# Fitting a minibinder to the helical face of KhpA

The binder covers a largely helical surface of KhpA, an RNA-binding protein from the Terrabacteria group. Leucines and isoleucines form a greasy patch there, bordered by polar and charged side chains.

Target sequence: MEQLISYIVKSLVDNPEKVEITTENESEKVVIVRVVVDPSDLGKVIGKGGKIANSIRTIIKSASAKSGRRFIVKISE

Starting binder, 79 residues: SEEEELKREAAALARRVARRLKRMIERYAEDPEKVEVYFAMAALVAFLVKRAREKGNPERALKALKALNEYIDELEEQQ

The binder's second helix lies against target Ile52, Ser55, Thr58 and Ile59 and reaches the loop carrying Asp14. Its third helix covers target Leu4, Tyr7 and Ile8. All structures and outcomes here are model predictions, and experiments might disagree.

Each variant is made from, and compared with, the incumbent, the best design so far. Replacements are always in the binder.

## Variant 1

Problem: What happens with alanine in place of Met41, in the second helix?

Solution: By the model, binding is about as likely as before, and the incumbent stays. Methionine rests against target Ile59, which alanine hardly reaches. Binder Val37 and Ala40 now meet that isoleucine, perhaps compensating.

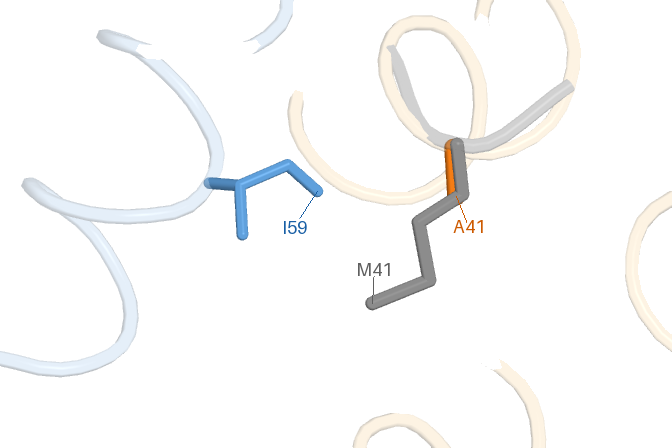
Alanine in place of Met41 beside target Ile59, with the old side chain gray, the new one orange and the target blue. Only one of the repeated predictions is pictured each time, with dashes for its possible hydrogen bonds; a bond that most other predictions lack is treated as absent in the text.

## Variant 2

Problem: How does the binder fare with glutamine in place of both Glu36 and Leu48, and phenylalanine in place of Tyr71?

Solution: It is far less likely to bind, by the model, and is discarded. In the incumbent, Glu36 forms a salt bridge with target Lys61, Leu48 grazes target Leu12, and Tyr71 hydrogen-bonds to target Ser62. Losing the charge or the hydroxyl could matter, but there is no reliable pose to inspect.

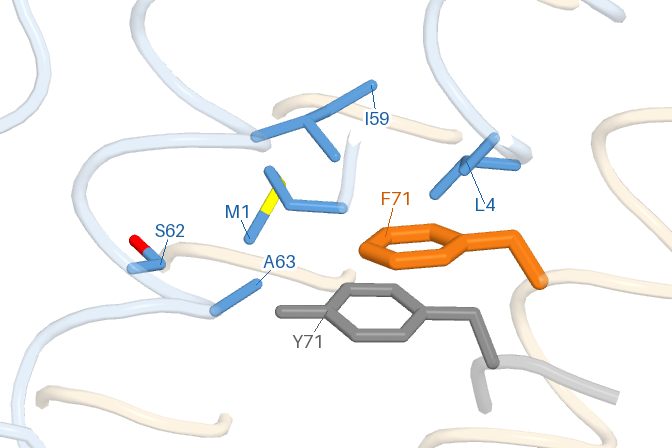
Phenylalanine in place of Tyr71, near target Leu4, Ile59 and Ser62.

## Variant 3

Problem: What follows from alanine in place of Lys55, lysine in place of Leu68 and phenylalanine in place of Leu75?

Solution: Predicted binding becomes far less likely, so the incumbent remains. Leu68 sat against target Leu4 and Ile8; in a shifted pose, the lysine hydrogen-bonds to the backbone of target Ser11 and Val13. The other two positions make little contact before or after. Putting a charge on the greasy patch is a plausible cause, though it is not tested alone.

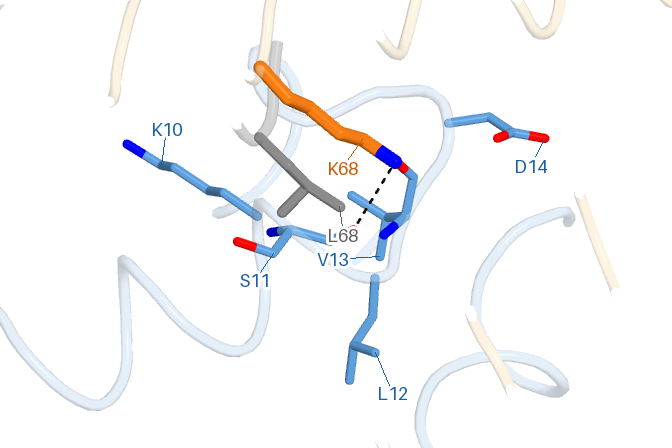
Lysine in place of Leu68, near target Ser11 and Val13, with the old binder laid onto the variant's pose.

## Variant 4

Problem: What about histidine in place of Glu36, tryptophan in place of Leu44 and leucine in place of Arg51, all in the second helix?

Solution: The model finds this variant far less likely to bind, and it is dropped. No dependable pose emerges. Leu44 fitted among target Ile8, Ser55 and Ile59, where tryptophan may be too bulky. Leucine also cannot reproduce Arg51's salt bridge to target Asp14.

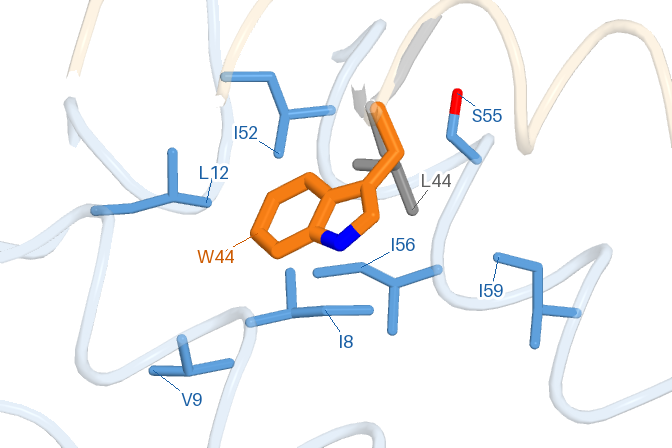
Tryptophan in place of Leu44, laid onto the incumbent's pose near target Ile8, Ser55 and Ile59.

## Variant 5

Problem: What does serine in place of Glu36 do?

Solution: The modelled chance of binding hardly moves, and the incumbent stays. Serine gives up the salt bridge to target Lys61 and only brushes target Thr58. That bridge appears dispensable, which points to the other replacements in variants 2 and 4.

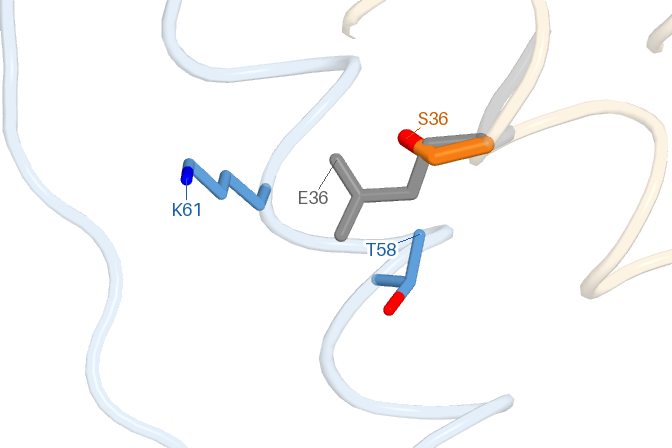
Serine in place of Glu36, beside target Thr58 and Lys61.

## Variant 6

Problem: What is the effect of glutamate in place of Asn69, in the third helix?

Solution: Binding is about equally likely in the model, so asparagine stays. Neither side chain makes lasting contact with the target, which probably explains the indifference.

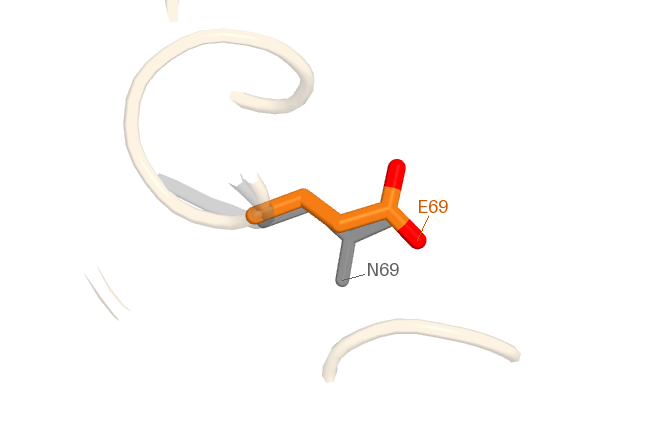
Glutamate in place of Asn69, with no target residue close enough to draw.

## Variant 7

Problem: How does glutamine in place of Lys63 fare?

Solution: The variant is predicted to be about as likely to bind, and is not adopted. Both side chains lie against target Tyr7, suggesting that this contact needs no positive charge.

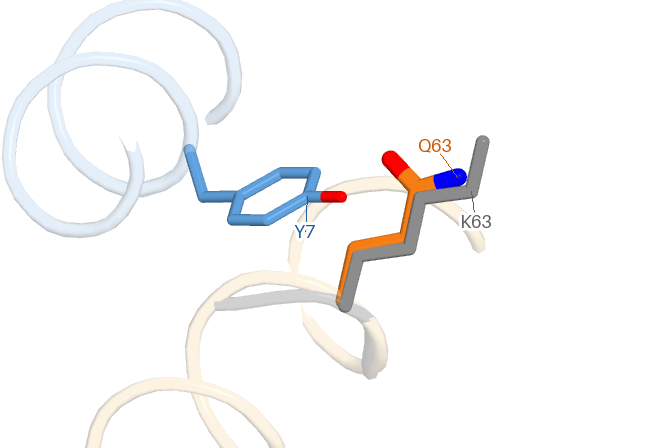
Glutamine in place of Lys63, beside target Tyr7.

## Variant 8

Problem: What comes of glutamate in place of Gln78, near the binder's end?

Solution: The computed likelihood of binding is essentially unchanged, and glutamine stays. Either residue leans on target Lys66. Despite the opposite charges, no salt bridge appears.

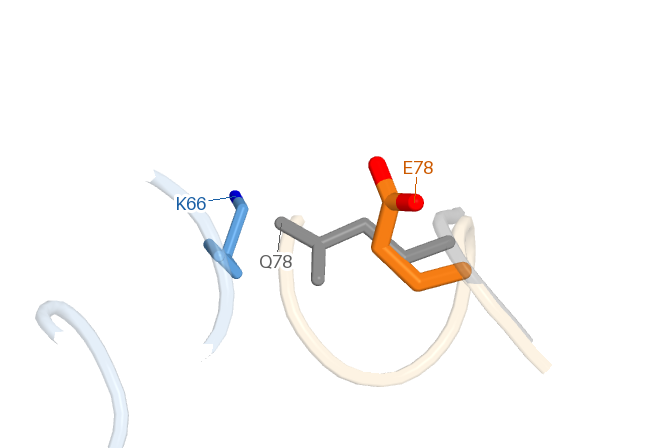
Glutamate in place of Gln78, beside target Lys66.

## Variant 9

Problem: What happens with threonine in place of Ala43, alanine in place of Leu48 and asparagine in place of Arg60?

Solution: This variant is more likely to bind, by the model, and becomes the incumbent with all three replacements. Ala43 only skimmed target Ser55, whereas threonine settles against it and target Lys51. Position 48 remains a marginal contact. Asn60 keeps target Ser11 and exchanges target Pro16 for Lys10. Compact polar residues may suit these polar borders, but the credit cannot be divided.

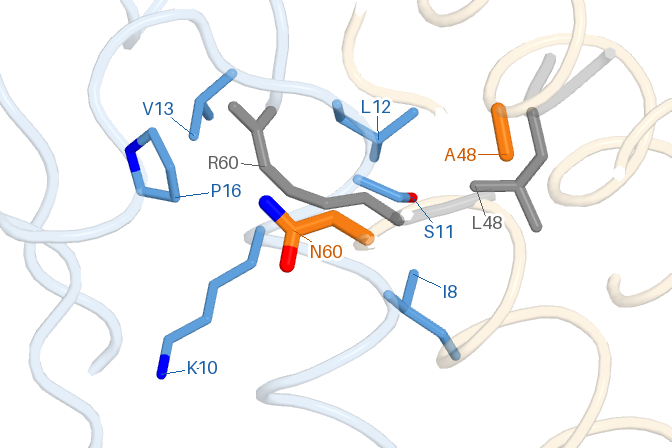
Asparagine in place of Arg60 and alanine in place of Leu48, near target Lys10, Ser11, Leu12 and Pro16.

## Variant 10

Problem: What results from lysine in place of Leu44, tyrosine in place of Arg51 and glutamine in place of Leu75?

Solution: Binding is far less likely in the model, and the incumbent stands. The variant cannot be placed with confidence. Leu44 nestled among target Ile8, Ile56 and Ile59, where burying a charge should be costly. Arg51's bridge to target Asp14 also goes, as does the leucine bordering target Ser62. As in variant 4, positions 44 and 51 change together, so their effects remain entangled.

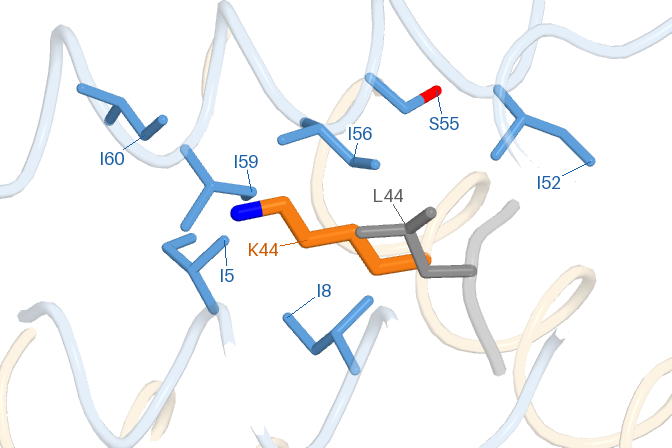
Lysine in place of Leu44, laid onto the incumbent's pose near target Ile8, Ile56 and Ile59.

## Variant 11

Problem: What does alanine in place of Leu75 do, late in the third helix?

Solution: It makes predicted binding less likely, so leucine stays. A faint contact with target Ser62 disappears, and binder Leu68 loses touch with target Ile8. Leu75 may support neighbouring packing, since its own contact explains little.

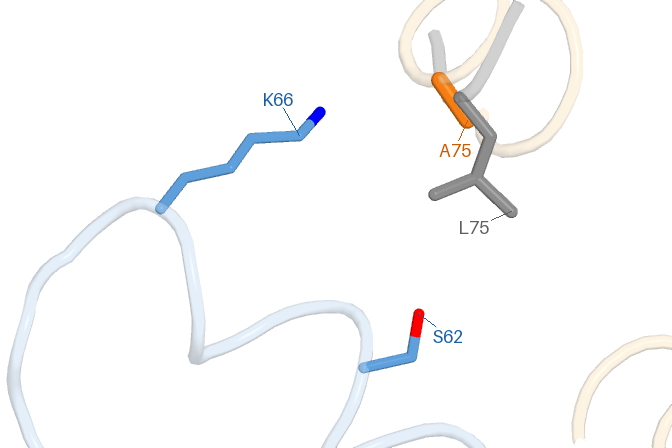
Alanine in place of Leu75, near target Ser62 and Lys66.

## Variant 12

Problem: What does alanine in place of Phe47 do, midway along the second helix?

Solution: The model judges binding more likely, and this variant becomes the incumbent. The ring pressed on target Ile52, while alanine just grazes it and target Leu12. The contacts do not explain the gain; possibly the ring crowded this spot.

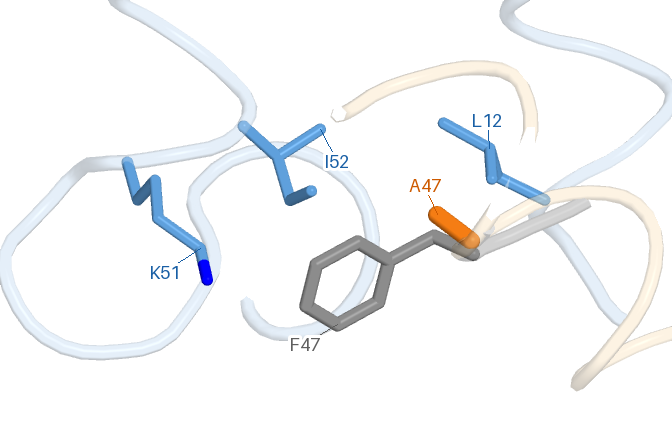
Alanine in place of Phe47, near target Leu12, Lys51 and Ile52.

## Variant 13

Problem: How do alanine in place of Met41, valine in place of Ala61 and glutamate in place of Asn69 combine?

Solution: Together they leave the design less likely to bind, by the model, and are set aside. Position 41 again withdraws from target Ile59, position 61 still skims target Ser11, and position 69 stays out of contact. The replacements at 41 and 69 were each neutral in the starting design, so the cost may come from valine, the combination or the changed background.

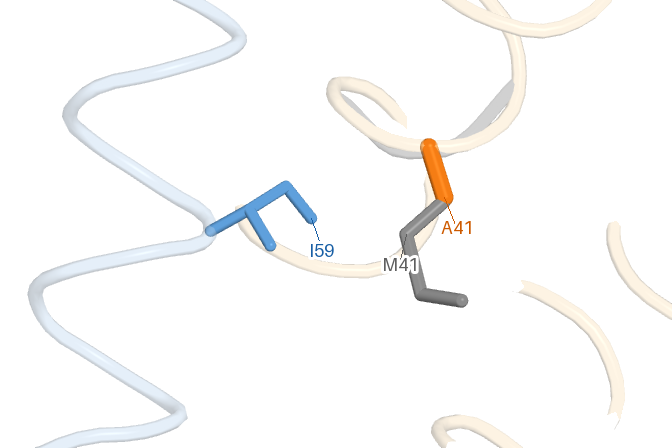
Alanine in place of Met41, beside target Ile59.

## Variant 14

Problem: What about arginine in place of Glu5, valine in place of Ala61 and glutamine in place of Lys63?

Solution: Modelled binding is about as likely as before, and nothing is carried forward. Position 5, in the first helix, makes no lasting target contact. Val61 sits more fully against target Ser11 as binder Asn60 lets go of it, and Gln63 retains target Tyr7. Valine alone therefore seems an unlikely explanation for variant 13.

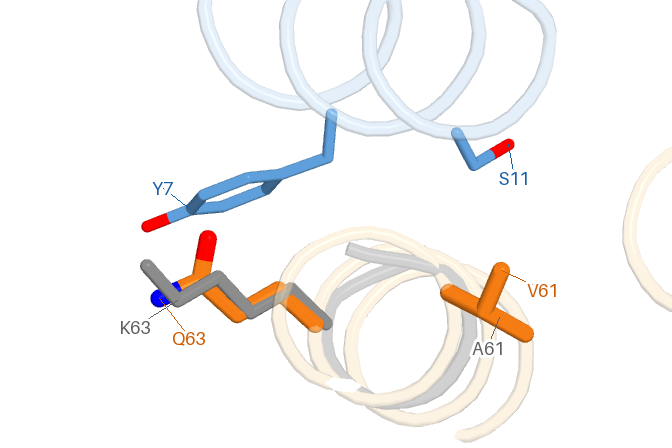
Glutamine in place of Lys63 and valine in place of Ala61, beside target Tyr7 and Ser11.

## Variant 15

Problem: What follows from arginine in place of Glu5, glycine in place of Ala46 and glutamine in place of Lys63?

Solution: The predicted chance of binding stays level, and the incumbent remains. Positions 5 and 46 engage no target residue steadily, and position 63 still meets target Tyr7. Glycine can destabilize a helix, but no penalty is evident here.

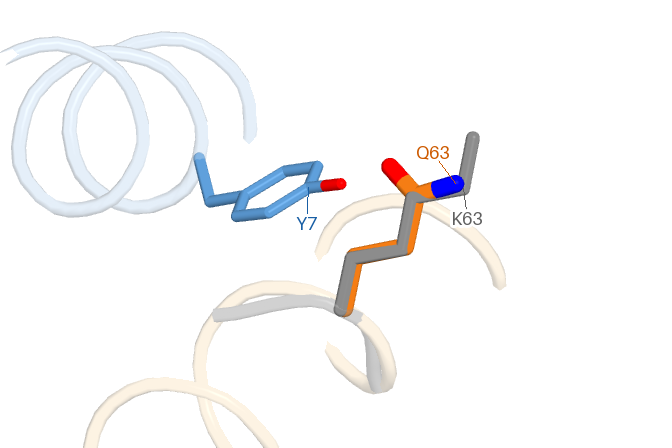
Glutamine in place of Lys63, next to target Tyr7.

## Variant 16

Problem: What happens with arginine in place of both Glu5 and Gln78, and glutamine in place of Lys63?

Solution: By the model, binding is neither clearly more nor less likely, so the incumbent holds. Gln78 scarcely reached target Lys66. Arginine hydrogen-bonds to the backbone of target Ser62 but brings its positive charge near that lysine, and the effects may cancel. Positions 5 and 63 behave as before.

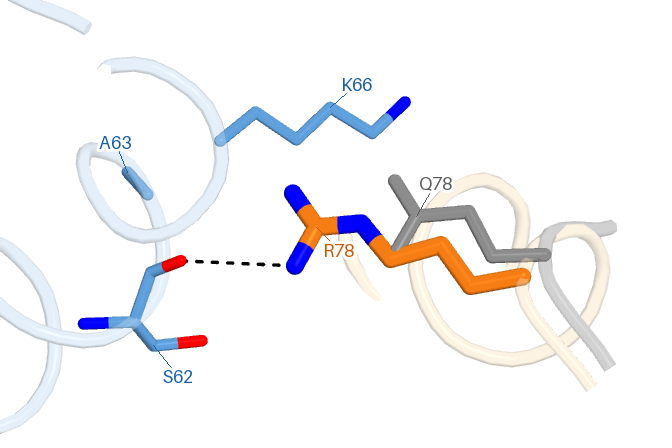
Arginine in place of Gln78, near target Ser62, Ala63 and Lys66.

## What KhpA wants from a binder

The best design overall is variant 12, which the model finds more likely to bind than the start. It carries threonine in place of Ala43, alanine in place of both Phe47 and Leu48, and asparagine in place of Arg60.

Final binder: SEEEELKREAAALARRVARRLKRMIERYAEDPEKVEVYFAMATLVAAAVKRAREKGNPENALKALKALNEYIDELEEQQ

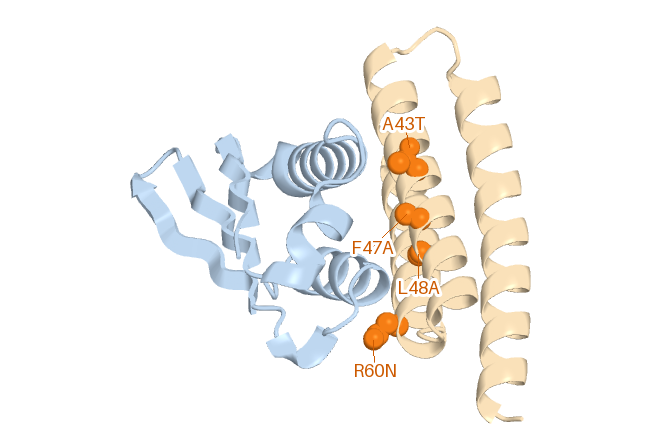
The final complex, with the target pale blue, the binder pale orange and side chains that differ from the start as orange spheres.

The predictions favor hydrophobic cover for the greasy patch: binder Leu44 against target Ile8 and Ile56, Leu68 against target Leu4 and Ile8, and, less certainly, Met41 against target Ile59. At the edges, binder Arg51 pairs with target Asp14, and Tyr71 hydrogen-bonds to target Ser62. Every large setback alters at least one of positions 44, 51, 68 and 71, although none of these is tested alone.

Single replacements favor small alanine over phenylalanine at binder position 47, but leucine over alanine at 75. Thr43, Ala48 and Asn60 are favored as a group, while positions 36, 63, 69 and 78 each tolerate some change. The predictions argue against shortening Leu75 and, more tentatively, against charge at 44 or 68, a bulky ring at 44, or giving up the polar contacts of Arg51 and Tyr71.